Researcher: The target is an iron-sulfur cluster assembly protein, with this sequence: MGLGSDMYRQQILDHYKNPRNYGELEDPDIEHVGENPMCGDTIKMFVQLEDDGDTIERVRFVGDGCAISQASASMLSGELQGKSLDTVEEMDRDDVVEMLGVELSPMRIKCAVLAEKVAQDGIALHNGEEIDIEKTQTE

The starting minibinder is: VDEDELRDFLRRFRRALRIALIRFFRFLLRNRHKGFSPEEIRRIFFRFEGQVFRRLRRKFREEFLN

Predicted complex (target, then binder):
């Protein structure tokens, strides 16, 4: 492992131990929960929108699980602020994996993308694009 | 309540309503193949309306009632 890889792992541990934007929001515009039952990960995300109903004003989350899923949620909560809902829906899984900066097994990729999928499913429900998602599942 | 702040809020409210109506009609056009019943269309409309109203009620409370 080079010095850069150690820095990414330290960042992941930092976000795991000191999650940013952790907690609930009162009266959110979007609220959605997801899980990865194979890893025991759970993430619930809360989003408040700007007046226009399209730009993300604030993101918070609560959850429990492995370092990868929780650090991903913590990093993503910061990245989503200021983005439009369409931009978030257009994000792909590689964007999240690259954000974490470490190599991930196929199983850990499911942990890594849970927060993104929760956000995207919550937006789809909010826009009326989906009506039957009770919770996001990455398995 | 400051008059300029209230007038600004009304402008933002009007814009938010226009955007929500556009989103609603775009949703219906995009999903026209699903054959929504009039009752289903009414429910979808009230969901879009409810989202705007709830958001702007929250913002009004935060800006003027705290």
């Amino acid at each position: 492992m080079g010095l850069g890889s150690d820095m990414y792992r330290q960042q992941i541990l930092d976000h795991y131990k000191n999650p940013r934007n952790y907690g609930e929001l009162e009266d959110p515009d979007i609220e959605h929960v997801g899980e990865n039952p194979m890893c025991g990960d759970t993430i619930k995300m809360f989003v408040q929108l700007e007046d226009d109903g399209d730009t993300i004003e604030r993101v918070r989350f609560v959850g429990d699980g492995c370092a990868i899923s929780q650090a991903s949620a913590s990093m993503l909560s910061g990245e989503l602020q200021g983005k439009s809902l369409d931009t978030v829906e257009e994000m792909d899984r590689d964007d999240v994996v690259e954000m974490l900066g470490v190599e991930l097994s196929p199983m850990r990729i499911k942990c890594a993308v849970l927060a993104e999928k929760v956000a995207q499913d919550g937006i789809a429900l909010h826009n009326g694009e989906e009506i039957d998602i009770e919770k996001t599942q990455t398995e | 309540v400051d008059e300029d702040e209230l007038r600004d809020f009304l402008r933002r409210f009007r814009r938010a309503l226009r955007i929500a109506l556009i989103r609603f009609f775009r949703f219906l056009l995009r999903n026209r193949h699903k054959g929504f019943s009039p009752e289903e269309i009414r429910r979808i409309f009230f969901r879009f309306e409810g989202q705007v109203f709830r958001r702007l009620r929250r913002k009004f409370r935060e800006e003027f009632l705290n």

Modeller: Every structure and binding effect discussed here is a computed prediction, not a measurement.

Researcher: Does changing the binder by D8E and N31H compromise recognition of the target?

Modeller: No, predicted recognition improves, and this variant becomes the reference, the design that further changes build on. Both positions are in the binder's first helix. Position 8 makes no steady contact either way, while H31 now grazes target E129. So small a contact does not readily explain the gain.

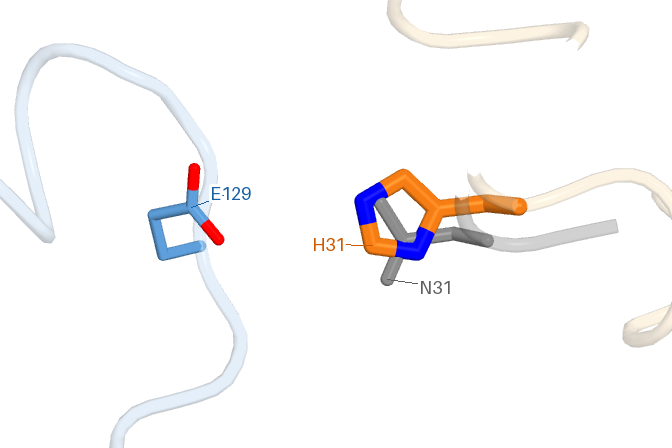
N31H beside target E129, with the old side chain gray, the new one orange and the target's residues blue. Each close-up shows one of several predicted models, with close polar atoms joined by dashes; the text goes by what most predictions agree on, which may be fewer bonds.

Researcher: Would F27Q, R58H and E62N disrupt binding?

Modeller: Yes, predicted binding is severely disrupted, with no reliable pose. In the reference, binder F27 rests against target G128, and binder E62 just reaches target Q48. R58, in the binder's second helix, hydrogen-bonds to the backbone of target D27 and forms a salt bridge with target D29. A shorter, mostly neutral histidine probably cannot do both, though the other changes may contribute.

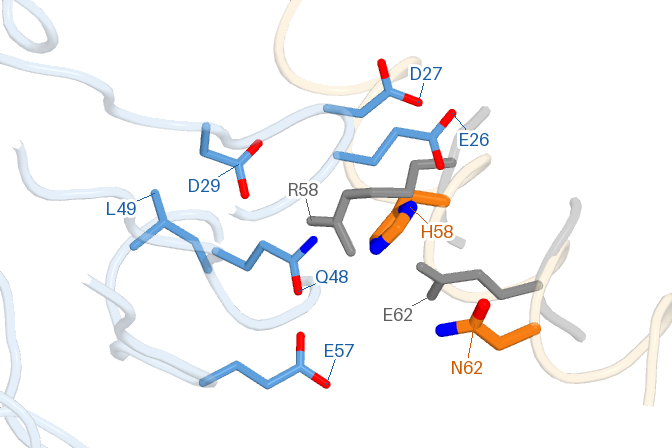
R58H and E62N laid onto the earlier pose, near target D27, D29 and Q48.

Researcher: Is the combination F27Y, L56M and R57A favourable or unfavourable?

Modeller: Favourable in the prediction, and it becomes the reference. Tyrosine keeps the ring at 27 and adds a hydroxyl, and it now hydrogen-bonds to the backbone of target G128. Flexible M56 settles against target D51, which leucine only brushes. Position 57 has no steady contact before or after. Binder R23 also gains a bond to the backbone of target D52, while binder R30 loses its salt bridge with target E129. The new contacts plausibly outweigh that loss.

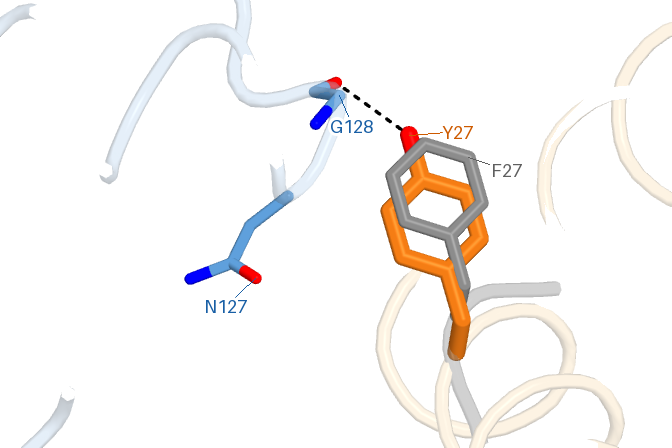
F27Y beside target N127 and G128.

Researcher: Do D2S and D4E compromise recognition?

Modeller: No, predicted recognition is about the same, so the reference stays. Both sit near the binder's amino terminus, where neither the old nor the new side chains steadily touch the target.

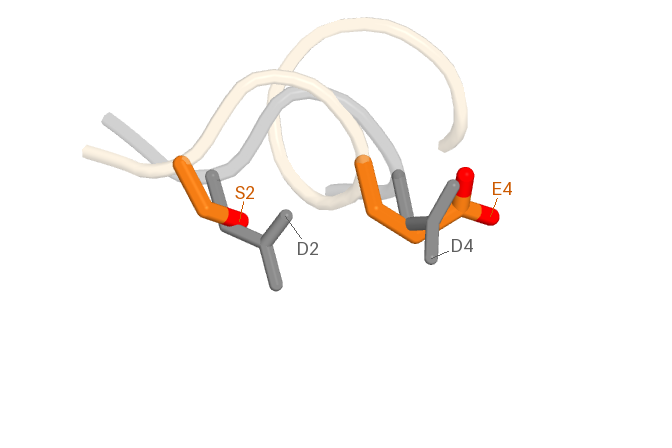
D2S and D4E, with no target residue close enough to draw.

Researcher: Would R47E, Q51R and R55L disrupt binding?

Modeller: Yes, modelled binding is far worse, and the binder has no dependable placement. In the reference, R47 and Q51 hydrogen-bond to the target backbone at N127 and H126 respectively, and binder R55 does so at target E50 and D51. Leucine's side chain cannot make such bonds, and glutamate brings negative charge toward an acidic surface. Either could hurt, as could the larger residue at 51.

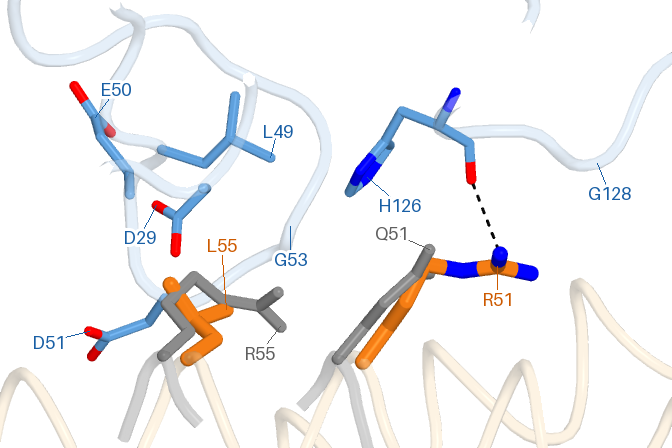
R55L and Q51R with target D29, E50, D51 and H126.

Researcher: State whether I19G, R47Y and R54K together are favourable or unfavourable.

Modeller: Unfavourable for predicted binding. Glycine removes the side chain that lies against target D52 and tends to loosen a helix. K54 keeps a bond to the backbone of target P28 but loses arginine's packing and salt bridge with target D27. Y47 trades contacts with target N127 and G128 for backbone bonds to target L125 and H126. The new contacts apparently fail to cover the losses.

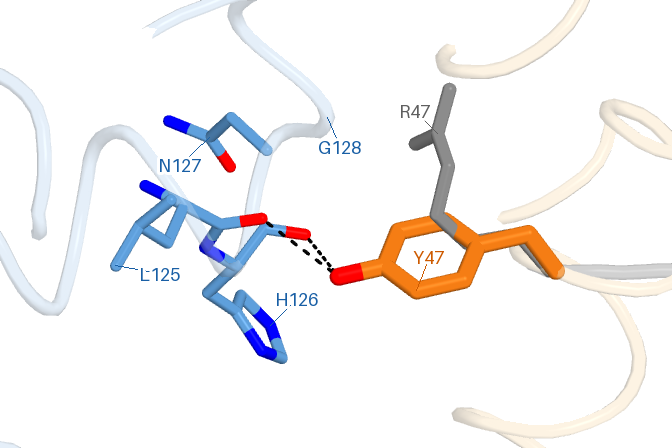
R47Y beside target L125, H126, N127 and G128.

Researcher: Do R23H, R54Y and K59H compromise recognition?

Modeller: Yes, predicted recognition is badly compromised, leaving no trustworthy pose. Binder R23 normally bonds to the target backbone at D52 and G53. Binder R54 pairs with target D27, and binder K59 with target D51 and E57. Removing three positive charges that face acidic parts of the target is a likely cause.

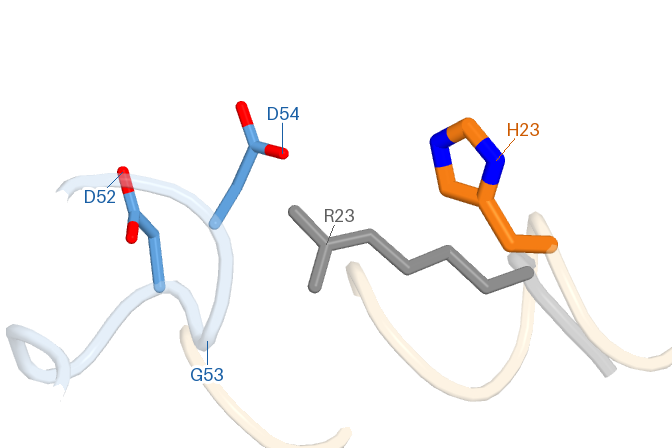
R23H laid onto the earlier pose, near target D52, G53 and D54.

Researcher: Would Y27H, K34R and R58L disrupt binding?

Modeller: Yes, binding is predicted to weaken. H27 loses the bond to target G128 and only skims target N127. R34, although still positive, loses lysine's salt bridge with target E130. L58 still leans on target D27 but gives up the backbone bond there and the salt bridge with target D29. Each change removes a polar interaction, so the cost may be shared.

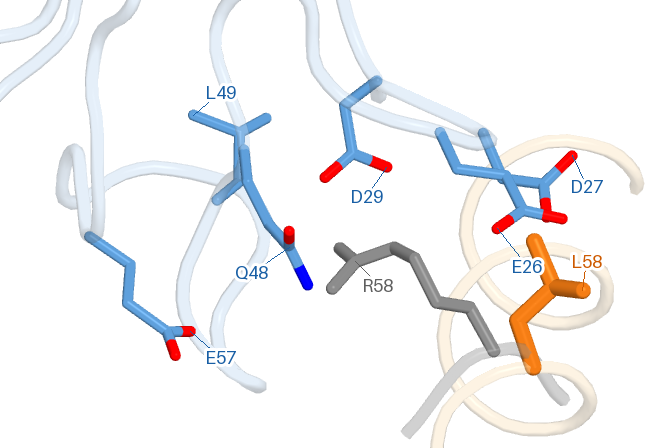
R58L with target D27, D29 and Q48.

Researcher: Are A16R and M56R favourable or unfavourable?

Modeller: Strongly unfavourable in the prediction, with no convincing pose. In the reference, both positions lie by target D51, with A16 in faint contact and M56 packed against it. Arginine might seem a natural partner for aspartate, but binder R12, R55 and K59 already surround that residue. Two more bulky, positive side chains may crowd the site and repel their neighbours.

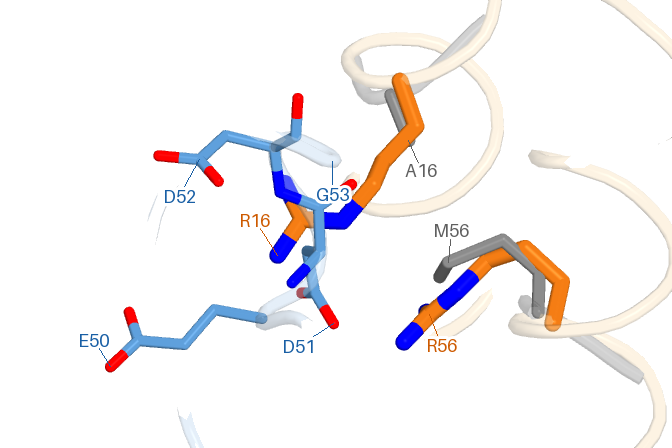
A16R and M56R laid onto the earlier pose, near target E50, D51 and D52.

Researcher: Do R12K, R23M and R55M compromise recognition?

Modeller: Yes, computed recognition falls sharply, and the pose becomes uncertain. Binder R23 and R55 hydrogen-bond to the backbone of the target loop from E50 to G53. Methionine offers length but no hydrogen-bond donor on its side chain. K12 keeps the charge that pairs with target D51, but with less reach. Together they probably loosen the hold on this loop.

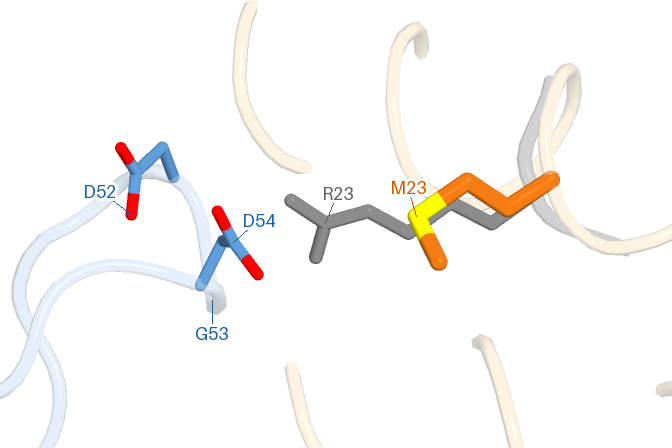
R23M laid onto the earlier pose, near target D52, G53 and D54.

Researcher: Would A16H, Y27L and R47H disrupt binding?

Modeller: Yes, expected binding is far worse, with no reliable arrangement of the pair. H16 adds bulk beside target D51, and L27 lacks tyrosine's means of bonding to target G128. H47 replaces an arginine that contacts target N127 and G128. Without a pose, it is unclear which of these matters.

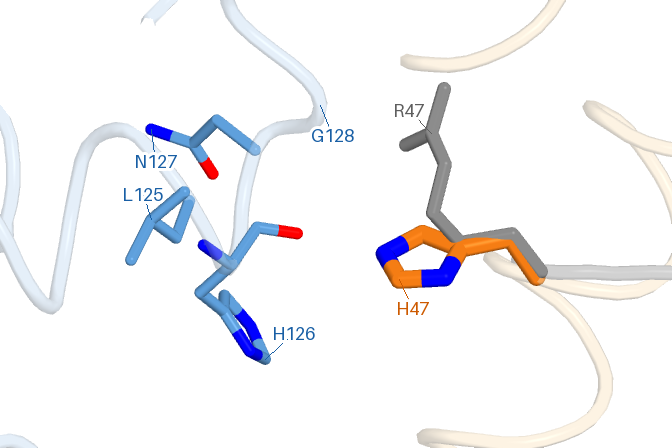
R47H laid onto the earlier pose, near target H126, N127 and G128.

Researcher: State whether R12N with K34N is favourable or unfavourable.

Modeller: Very unfavourable for predicted binding, and no clear pose emerges. R12 and K34 lie far apart along the first helix, forming salt bridges with target D51 and E130 respectively. Short, neutral asparagine can form neither, so the helix plausibly loses an anchor at each end of the site.

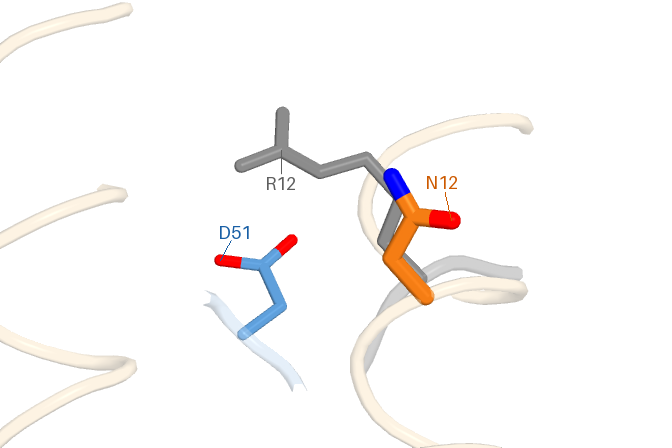
R12N beside target D51.

Researcher: Do L10E, I19L, R30K and V52A compromise recognition?

Modeller: No, predicted recognition improves, and all four pass into the new reference. L19 lies against target D52 just as isoleucine does, while binder positions 10, 30 and 52 make no steady contact before or after. Binder Q51 gains another hydrogen bond to target H126, and binder R55 loses its packing with target G53. Leucine and alanine suit helices better than beta-branched isoleucine and valine, which may help, but the contacts single out no change.

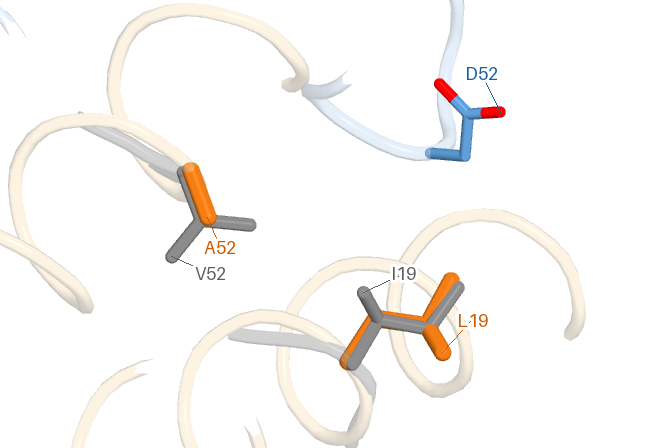
Binder changes I19L and V52A, with target D52.

Researcher: Would M56I and R58A disrupt binding?

Modeller: Yes, predicted binding drops steeply, without a credible pose. Alanine cannot reproduce R58's contacts with target D27, D29 and Q48, and isoleucine puts a stiffer, branched side chain where methionine fits against target D51. Every variant replacing R58 so far fares worse, which suggests it matters, though it never changes alone.

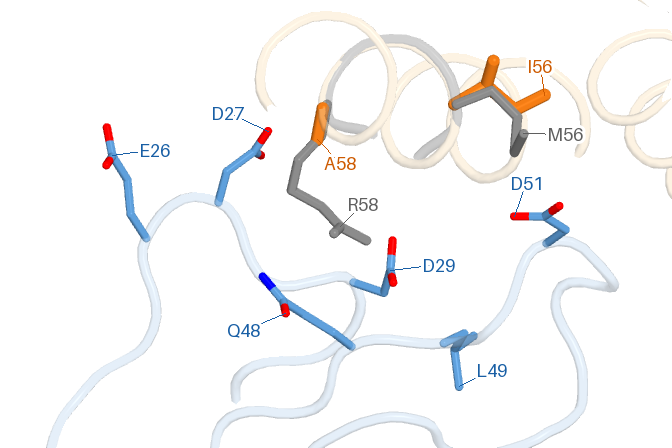
R58A and M56I laid onto the earlier pose, near target D27, D29, Q48 and D51.

Researcher: Are L19F and M56V favourable or unfavourable?

Modeller: Markedly unfavourable as modelled, with the binder's position unresolved. In the reference, L19 and M56 rest against target D52 and D51 respectively. Phenylalanine may be too bulky, or valine too short. Both remain hydrophobic and no charge changes, which suggests that shape also matters at this loop.

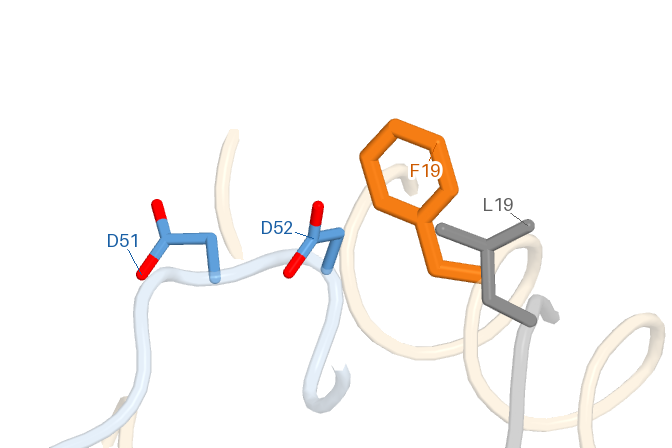
L19F beside target D51 and D52.

Researcher: Do R23T and M56H compromise recognition?

Modeller: Yes, predicted recognition is much poorer, and the binder adopts a different pose. Position 23 leaves target D52 and G53 to lie against target H126 and N127. Position 56 leaves target D51 and only grazes target D27. Threonine is probably too short for arginine's backbone bond, though either change could drive the shift.

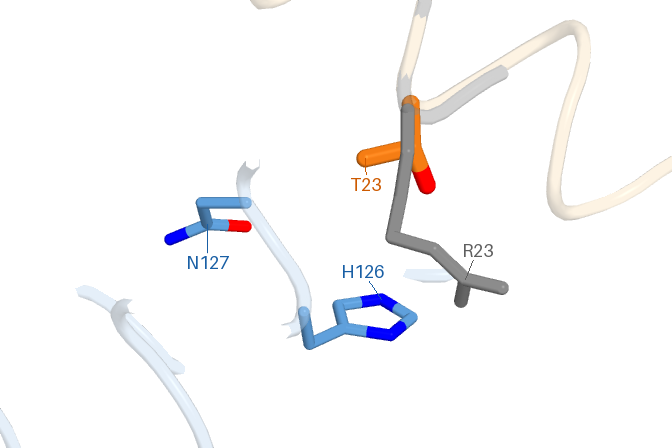
R23T near target H126 and N127, with the old binder laid onto the new pose.

Researcher: Would R23Q, R54K, K59R and R61Q disrupt binding?

Modeller: Yes, computed binding is far worse, again in an altered pose. Positions 54 and 61 lose their salt bridges with target D27. R59 pairs with that aspartate instead, abandoning lysine's contacts with target L49, E50, D51 and E57. Q23 bonds to target G53 and H126 in place of target D52. Keeping the charge at 54 and 59 does not preserve their contacts in this combination.

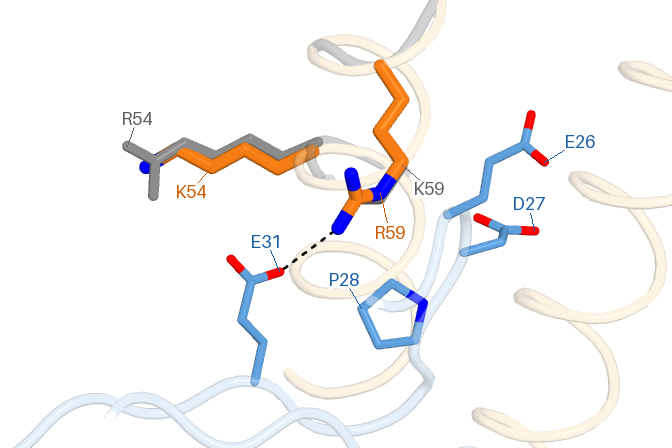
K59R and R54K near target E26, D27, P28 and E31, with the old binder laid onto the new pose.

Researcher: State whether D2S with R47H is favourable or unfavourable.

Modeller: Favourable for predicted binding, and both are kept. H47 still lies against target G128, while its backbone bond moves from target L125 to H126. Binder Y27 and F48 gain packing with target G128 and N127 respectively, and binder K30 gains a salt bridge with target E129. S2 makes no steady contact and looks neutral alongside D4E, so H47 is the likelier contributor, perhaps by letting its neighbours settle closer. The earlier loss with R47H may therefore stem from A16H or Y27L, although the reference differs.

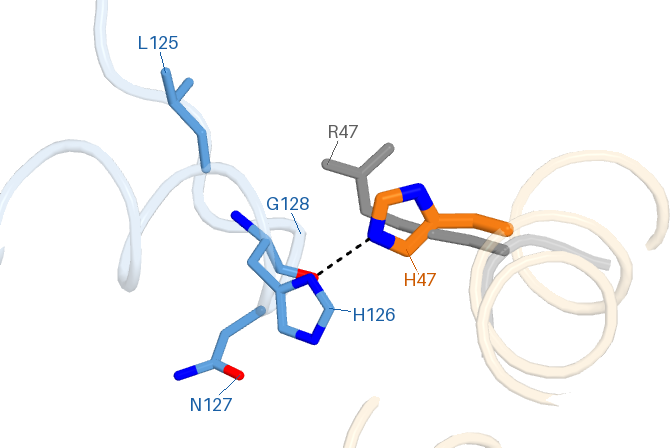
R47H beside target L125, H126, N127 and G128.

Researcher: Which design is best overall?

Modeller: That last variant, which has a confidently modelled interface and is predicted to bind far better than the start. It carries D2S, D8E, L10E, I19L, F27Y, R30K, N31H, R47H, V52A, L56M and R57A.

Its sequence is: VSEDELREFERRFRRALRLALIRFFRYLLKHRHKGFSPEEIRRIFFHFEGQAFRRMARKFREEFLN

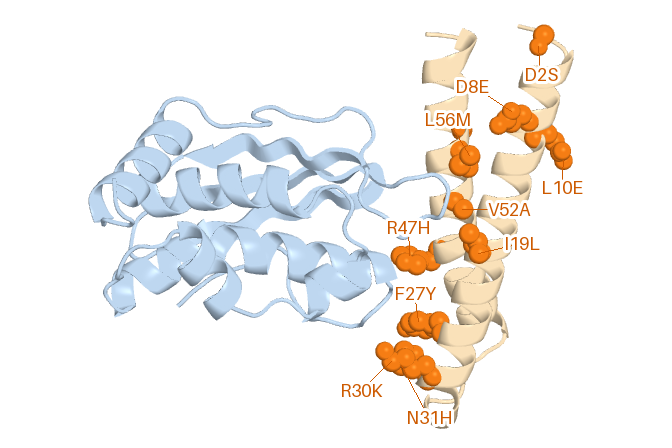
The final complex, with the target pale blue, the binder pale orange and side chains that differ from the start as orange spheres.

Researcher: What does this target want from a binder?

Modeller: The predictions favour well-placed positive side chains that meet its acidic groups and exposed backbone. Binder R12, R23, R55 and K59 hold the target loop from E50 to G53, with binder L19 and M56 supplying medium-sized nonpolar packing. Binder R58 and R61 engage the target patch at D27 and D29. Along target H126 to G128, the preference is for hydrogen-bonding and aromatic side chains, namely binder Y27, H47, F48 and Q51. Beyond them, binder K30 and K34 pair with target E129 and E130.

Because the changes come in groups, individual preferences remain inferences. Still, the predictions argue against stripping away the charged anchors, adding bulk at binder position 16, putting glycine or phenylalanine at 19, or replacing Y27 or M56. Extra positive charge is no automatic gain, and appears useful only where the side chain has room and can reach a partner.